Nanobody variants against a Streptomyces peptidase inhibitor family I36 protein

This site on a Streptomyces peptidase inhibitor family I36 protein posed a mixed chemical problem: a binder had to cover a strand, aromatic side chains and charges of both signs, while compensating polar groups for lost water. All structures and binding effects here were computed and would need confirming by experiment.

Target sequence: MKGVRAKAAIASGAVLLAGLGMAATASPAQAAKSDCSSGALCAWLSSSYAGTPGQVWGNNTDLRQYNKFNDAGSVYNNGNSCDVRLYTLKNYEGRTYLLKRGYSISALKTHFADGRFKYGIASNKWVC

Starting nanobody: QWQLVESGGGLVQAGGSLRLSCTASGRISSLYYVGWYRQTAGNEREWVAYILGSGTTNYADSVKGRFTISRDNAKNTVYLQMNSLKPEDTAVYYCAAARYSGGGGYIDLDKASWGQGTPVTVSS

In silico complex, binder last:
Amino acid sequence: MKGVRAKAAIASGAVLLAGLGMAATASPAQAAKSDCSSGALCAWLSSSYAGTPGQVWGNNTDLRQYNKFNDAGSVYNNGNSCDVRLYTLKNYEGRTYLLKRGYSISALKTHFADGRFKYGIASNKWVC
Amino acid sequence: QWQLVESGGGLVQAGGSLRLSCTASGRISSLYYVGWYRQTAGNEREWVAYILGSGTTNYADSVKGRFTISRDNAKNTVYLQMNSLKPEDTAVYYCAAARYSGGGGYIDLDKASWGQGTPVTVSS
């Protein structure tokens, strides 16, 4: 079963069903964020947190190596206590945005008028 | 590709305890991340707890103080000890595991291995 899923073998030997078919129609945007683990910065390829996220902890000089951040469509700061600064270039360079603790951006590629994250997020640093 | 099997679910009265197990086909000590998730009918899956390769653990607020995650590398198993269970803990519980990707510290849940789930029912 692909939705629940996906995982080929999931069983998994015994067999599965993950997958998920996360029915986009039934889930509010906020509920979709619940896959993001506490303490992590999470990003999804699609807008509105659709699908499953990539997650990172700590400061990262090169998020371009991670597909979910390099092509992020939405992002969520599920950090324990700190804000996170997002950067348009590797190594904490370029234009930035301070994403406050507990906040998210559902349409990252179009959220900023200057287009700064149209091509994803290149690095992040926690601001405590 | 890792194979994961959850076990230990069942029916228990409120206030009771269960211990879930997530047993891996490969060496679980090589995994960066093992997490427990749960899903109730009609809702999105939610994260419950994780343990990292370093031994660092973390928990969702709704289970803090009641659930404990631990790892036994000799048995290739991660446990979720669930105490003081409440009816709202009723769900299918899944484990997910991933190893390092890239420069470390990154987990892509699409690339994680998932178990098939073990149902837990807490009666009031």
């Amino acid at each position: 079963m692909k939705g629940v899923r996906a995982k080929a073998a999931i069983a998994s030997g015994a067999v599965l069903l993950a997958g998920l078919g996360m029915a986009a129609t039934a889930s509010p945007a906020q509920a979709a964020k619940s896959d993001c683990s506490s303490g992590a910065l999470c990003a999804w390829l699609s807008s509105s947190y659709a699908g499953t996220p990539g997650q990172v902890w700590g400061n990262n000089t090169d998020l371009r190596q991670y597909n979910k951040f390099n092509d992020a469509g939405s992002v969520y700061n599920n950090g324990n206590s700190c804000d996170v600064r997002l950067y348009t270039l590797k190594n904490y360079e370029g234009r930035t945005y301070l994403l406050k603790r507990g906040y998210s951006i559902s349409a990252l590629k179009t959220h900023f008028a200057d287009g700064r994250f149209k091509y994803g997020i290149a690095s992040n640093k926690w601001v405590c | 590709q890792w194979q994961l099997v959850e076990s230990g679910g069942g029916l228990v009265q409120a206030g009771g305890s269960l211990r879930l197990s997530c047993t891996a086909s490969g060496r679980i000590s090589s995994l960066y991340y093992v997490g427990w998730y749960r899903q109730t009918a009609g809702n999105e899956r939610e994260w419950v707890a994780y343990i990292l390769g370093s031994g660092t653990t973390n928990y969702a607020d709704s289970v803090k103080g009641r659930f404990t995650i631990s790892r036994d590398n000799a048995k290739n198993t991660v446990y979720l000890q669930m105490n003081s269970l409440k009816p709202e803990d009723t769900a299918v519980y899944y484990c997910a595991a991933a190893r390092y990707s890239g420069g470390g510290g990154y987990i892509d849940l699409d690339k994680a291995s998932w178990g098939q789930g073990t149902p837990v029912t807490v009666s009031s």

Numbering ran sequentially along each chain, without an antibody scheme. Initially, the binder's CDR3 lay along target residues T52 to W57 and reached K68, while its framework met the region around target D35. Each step modified the template, meaning the best design so far, and substitutions were kept only where stated.

1. G102L+Y106S changed a CDR3 glycine that grazed target Q65 and Y66, and a tyrosine lying against target G54, V56, Y66 and F69. In this model, the pair appeared to leave the binder worse at binding. The variant could not be placed reliably. Losing the ring may have cost nonpolar contact, though G102L could also have contributed.

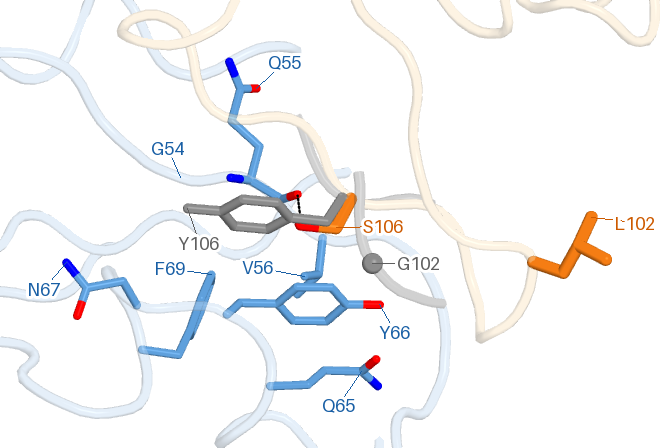
Y106S and G102L near target V56, Y66 and F69, with old side chains gray, new ones orange and target residues blue. The close-ups each come from a single predicted structure, whose polar contacts are dashed; some don't hold up in repeat predictions, and the text doesn't count them.

2. D108R replaced the CDR3 aspartate that formed a salt bridge with target K68. The predicted change in binding was a large decrease. No dependable geometry emerged, but reversing the charge beside a lysine probably turned attraction into repulsion.

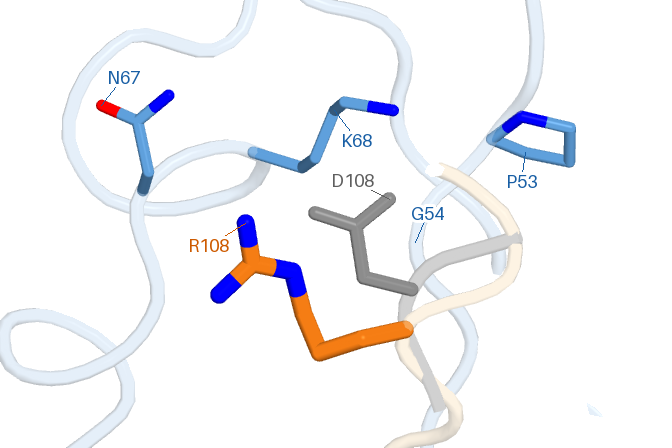
D108R, overlaid on the template's pose, near target N67 and K68.

3. Y106W+L109F enlarged two CDR3 residues: the tyrosine against target V56, Y66 and F69, and a leucine against target D35 and P53. Carrying both, the binder was predicted to bind worse than the template. Its position was uncertain; either larger ring might have fitted poorly.

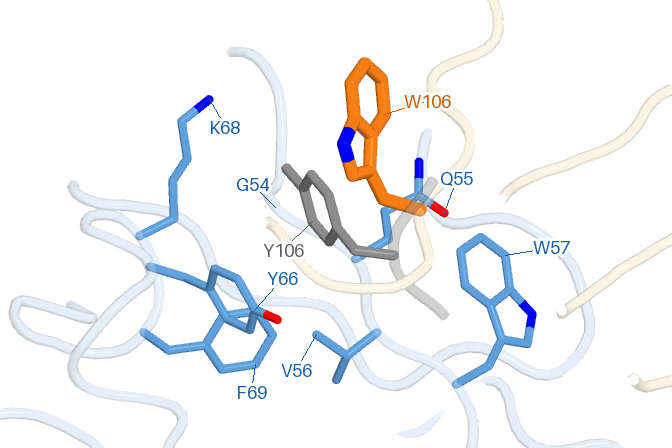
Y106W near target V56, Y66 and F69.

4. L52R changed a CDR2 leucine with no consistent target contact. Under this substitution, modelled binding was far better, and the variant became the template. R52 rested against target W57, plausibly through the attraction between a cation and an aromatic ring. The binder shifted, its G105 gaining a backbone hydrogen bond with target W57 and its I107 adding packing against target Q55, while its Y33 lost a hydrogen bond to target S37.

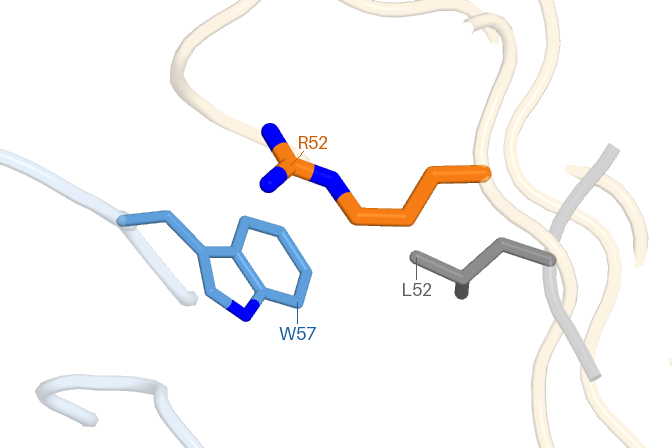
L52R beside target W57.

5. Y33L+G102L replaced a CDR1 tyrosine touching target W57 and the glycine skimming target Y66. In short, much worse binding was predicted. With no trustworthy placement, lost aromatic contact at W57 and a poorly tolerated leucine in CDR3 both remained possible causes.

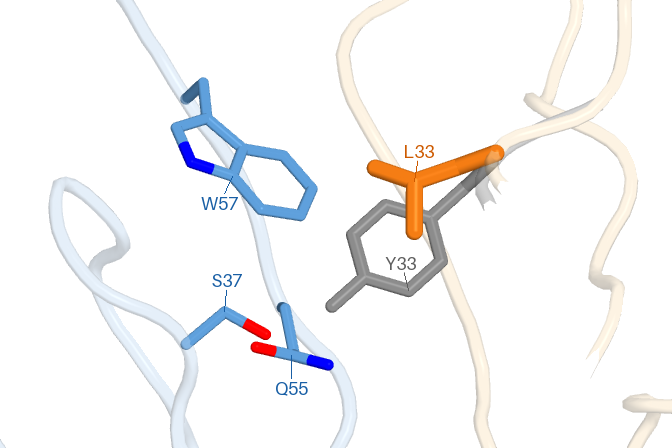
Y33L near target S37, Q55 and W57.

6. R52L+D108E reverted the arginine on target W57 and lengthened the acid paired with target K68. In this model, the binder appeared far worse at binding. Its contacts were unresolved. Undoing step 4 could have explained the loss, so glutamate could not be judged separately.

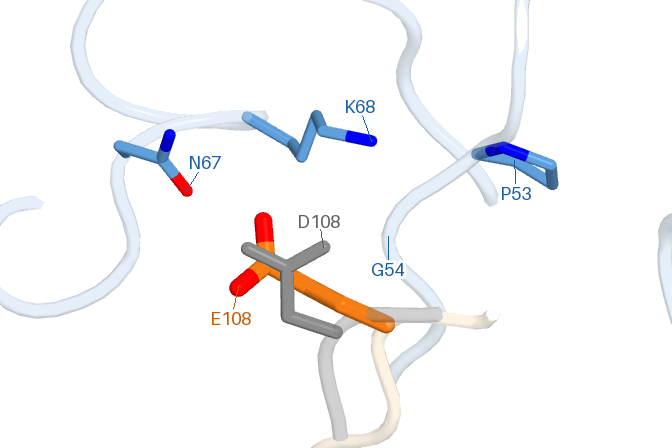
D108E near target P53, N67 and K68.

7. Y100L+S101Y altered CDR3 neighbors that only brushed target W57 and Y66, respectively. The computed change in binding was an increase, and both substitutions joined the template. L100 had no persistent contact, and Y101 still only brushed target Y66. The binder moved, bringing its Y106 against target Q55, but the substituted residues' own contacts did not explain the gain.

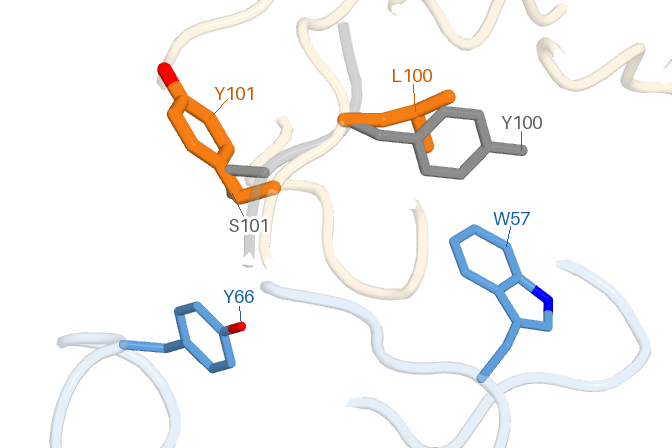
Y100L and S101Y near target W57 and Y66.

8. G102I+L109S changed the glycine at the fringe of target Y66 and the leucine that contacted target D35 and P53, sharing a backbone hydrogen bond with the latter. Carrying these, the binder was expected to bind far worse than the template. No reliable complex emerged. Serine may have offered too little nonpolar surface, or isoleucine may have restricted the loop.

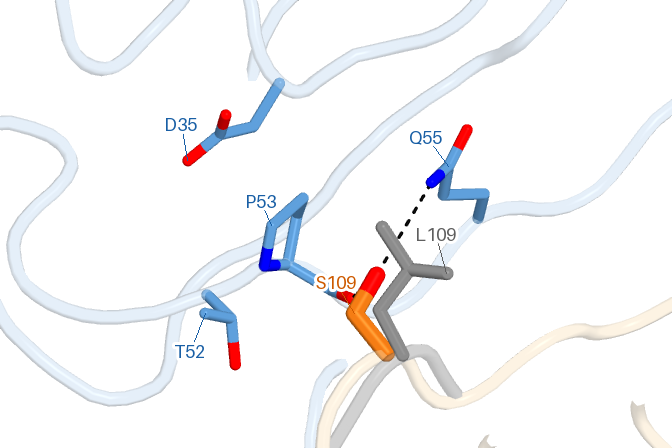
L109S near target D35, P53 and Q55.

9. Y33N+G105L replaced the tyrosine that touched target W57 and, in this template, again hydrogen-bonded to target S37, plus the glycine bonded to the backbone of W57. Under this pair, predicted binding was far worse. The binding mode was unclear, leaving ring loss and crowding by leucine as candidate reasons.

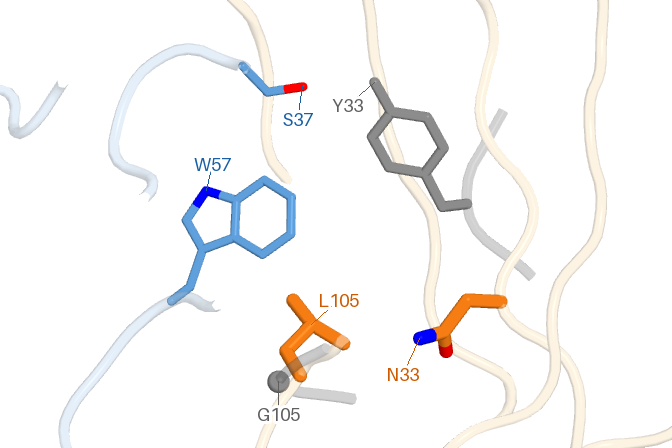
Y33N and G105L near target S37 and W57.

10. Y106M exchanged the tyrosine nestled among target G54, Q55, V56, Y66 and F69. The prediction, in brief, was much weaker binding. Methionine reached the same residues plus target K68, but the binder shifted, losing the G105 backbone bond to target W57 and the I107 packing against target Q55. A rigid ring probably seated the loop better than a flexible chain.

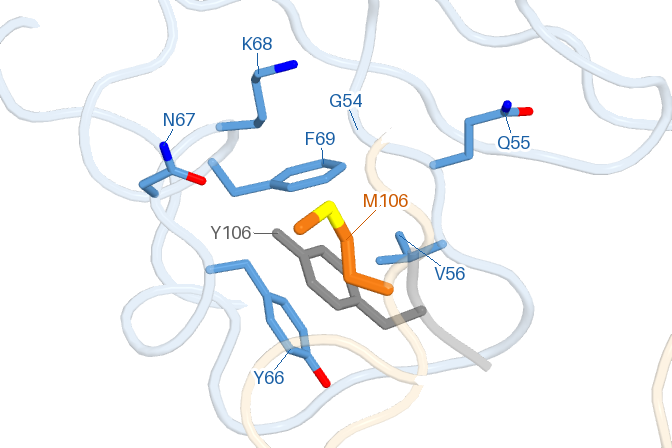
Y106M among target V56, Y66, K68 and F69.

11. L31N+G105S changed a CDR1 leucine without lasting target contact and the glycine backbone-bonded to target W57. In this model, the pair appeared to improve binding, and both entered the template. In a shifted pose, S105 kept the backbone bond and added a hydrogen bond to target N60, while N31 found no regular partner. The new hydroxyl was a plausible cause, although neither substitution was tested alone.

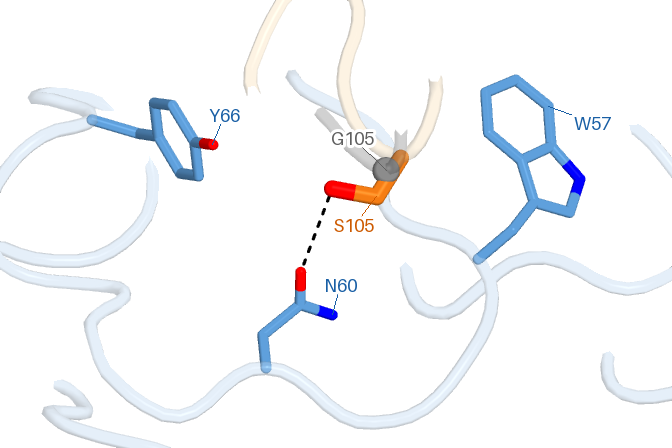
G105S near target W57, N60 and Y66.

12. N58R+Y101L replaced a CDR2 asparagine hydrogen-bonded to target N80 and the backbone of target S38, and the tyrosine grazing target Y66. The computed change in binding was essentially none, so the template stayed. The pose adjusted, R58 leaned on target S38 without either bond, and L101 remained peripheral. Those bonds were perhaps dispensable, or their loss was offset.

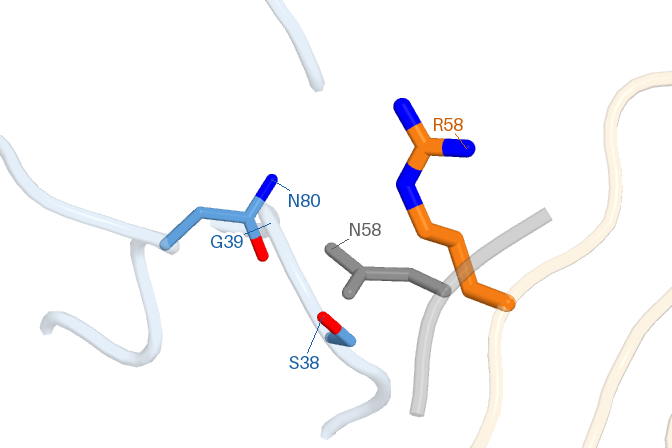
N58R near target S38, G39 and N80.

13. L109N put a similarly sized polar residue in place of the leucine against target D35 and P53. Carrying it, the binder was predicted to bind far worse than the template. N109 kept the backbone bond and contact with P53 and hydrogen-bonded to target Q55. In the shifted pose, binder Y33 bonded to target S37, but neither N109 nor binder Y37 rested against D35. The added hydrogen bonds apparently could not replace leucine's nonpolar packing.

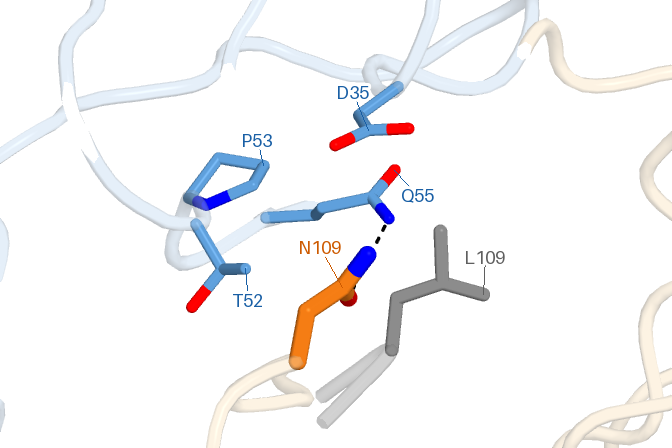
L109N near target D35, P53 and Q55.

14. R52I+N58Y changed the arginine on target W57 and the asparagine bonded to target S38 and N80. Under these substitutions, modelled binding was far worse. I52 made no stable contact, and Y58 lay against S38 without the hydrogen bonds. The repositioned binder gained bonds from Y33 to target S37 and from D110 to target T52. Losing arginine probably mattered, given step 4, though Y58 may have shared the cost.

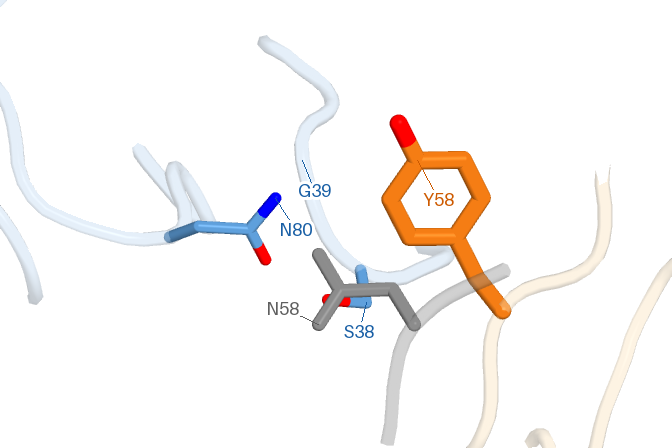
N58Y near target S38, G39 and N80.

15. I107S shrank the CDR3 isoleucine that covered target Q55 and W57 and shared a backbone hydrogen bond with Q55. Put briefly, much poorer binding was expected. The variant had no well-defined placement. Isoleucine's nonpolar bulk had probably supported the backbone pairing in a way serine could not.

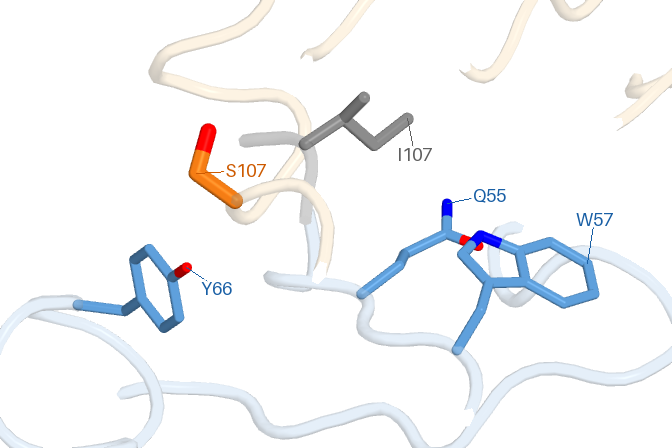
I107S near target Q55, W57 and Y66.

16. D108Y swapped the aspartate paired with target K68 for an uncharged ring. In this model, it appeared to leave the binder far worse at binding. New contacts could not be assigned. Together with step 2, this suggested that losing the salt bridge, or adding bulk, was costly even without repulsion.

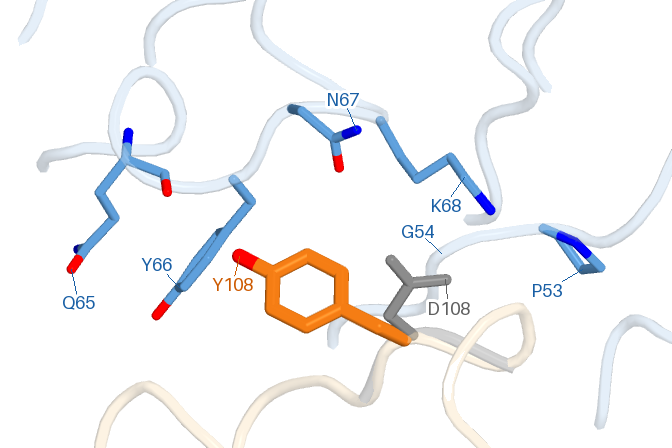
D108Y, overlaid on the template's pose, near target Y66, N67 and K68.

17. Y106S+D110T removed the ring spanning the target strand and target Y66 and F69, plus a CDR3 aspartate that hydrogen-bonded to target T52 and formed a salt bridge with target K68. Carrying both, the binder was computed to bind far worse than the template. Its orientation was uncertain, and the likely costs of lost packing and lost charge could not be separated.

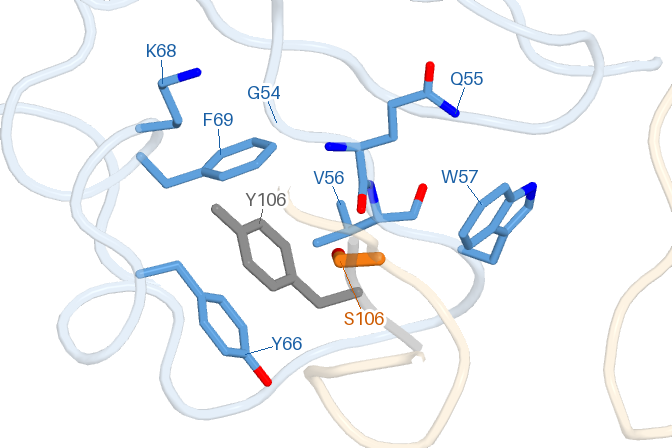
Y106S, overlaid on the template's pose, near target V56, Y66 and F69.

18. R52L+N58K replaced the arginine against target W57 and the asparagine linking target S38 and N80. Under this pair, predicted binding was worse. L52 held no consistent contact and K58 scarcely reached N80, although a shift let binder Y33 hydrogen-bond to target S37. Losing the arginine–tryptophan contact was again a likely contributor, with lysine's share unknown.

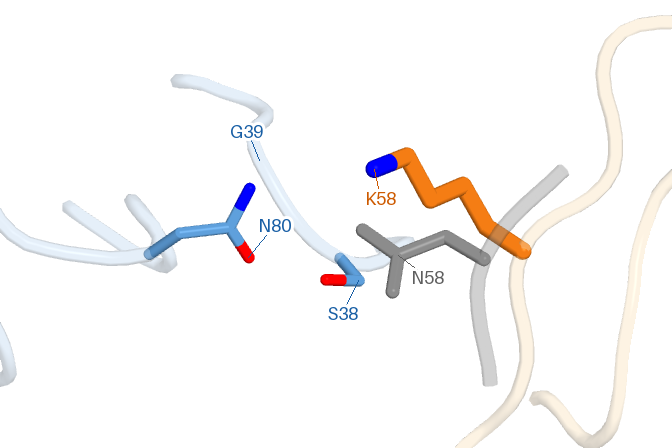
N58K near target S38, G39 and N80.

The best design came from step 11 and carried L31N+L52R+Y100L+S101Y+G105S. It was predicted to bind far better than the start, with a confidently modelled interface.

Final nanobody: QWQLVESGGGLVQAGGSLRLSCTASGRISSNYYVGWYRQTAGNEREWVAYIRGSGTTNYADSVKGRFTISRDNAKNTVYLQMNSLKPEDTAVYYCAAARLYGGGSYIDLDKASWGQGTPVTVSS

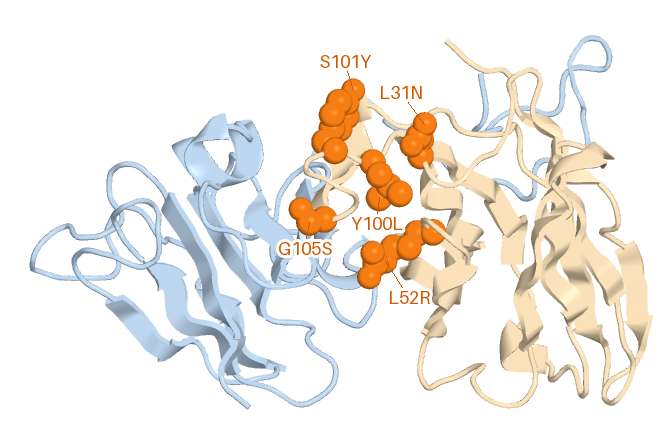
The final complex, with the target pale blue, the binder pale orange and side chains differing from the start as orange spheres.

The predictions favored a CDR3 whose backbone paired with target W57, Q55 and P53 through binder positions 105, 107 and 109. Its preferred side chains were tyrosine at 106, against target V56, Y66 and F69, aliphatic residues at 107 and 109, and aspartate at 108, facing target K68. In CDR2, they favored arginine at 52 against target W57. Paired substitutions gave less direct support to binder Y33 beside that tryptophan, a small hydroxyl at 105 toward target N60, and D110 as another partner for K68. The binder's framework residues Y37, R45 and W47 covered target S34 to S38 but were never varied.

The changes to avoid, by these predictions, were replacing the acid at binder position 108 with a bulky neutral or positive residue, making 107 or 109 polar, trading the ring at 106 for a flexible chain, and putting an aliphatic residue at 52. Bulky residues at 102 were suspect, but were never tested alone.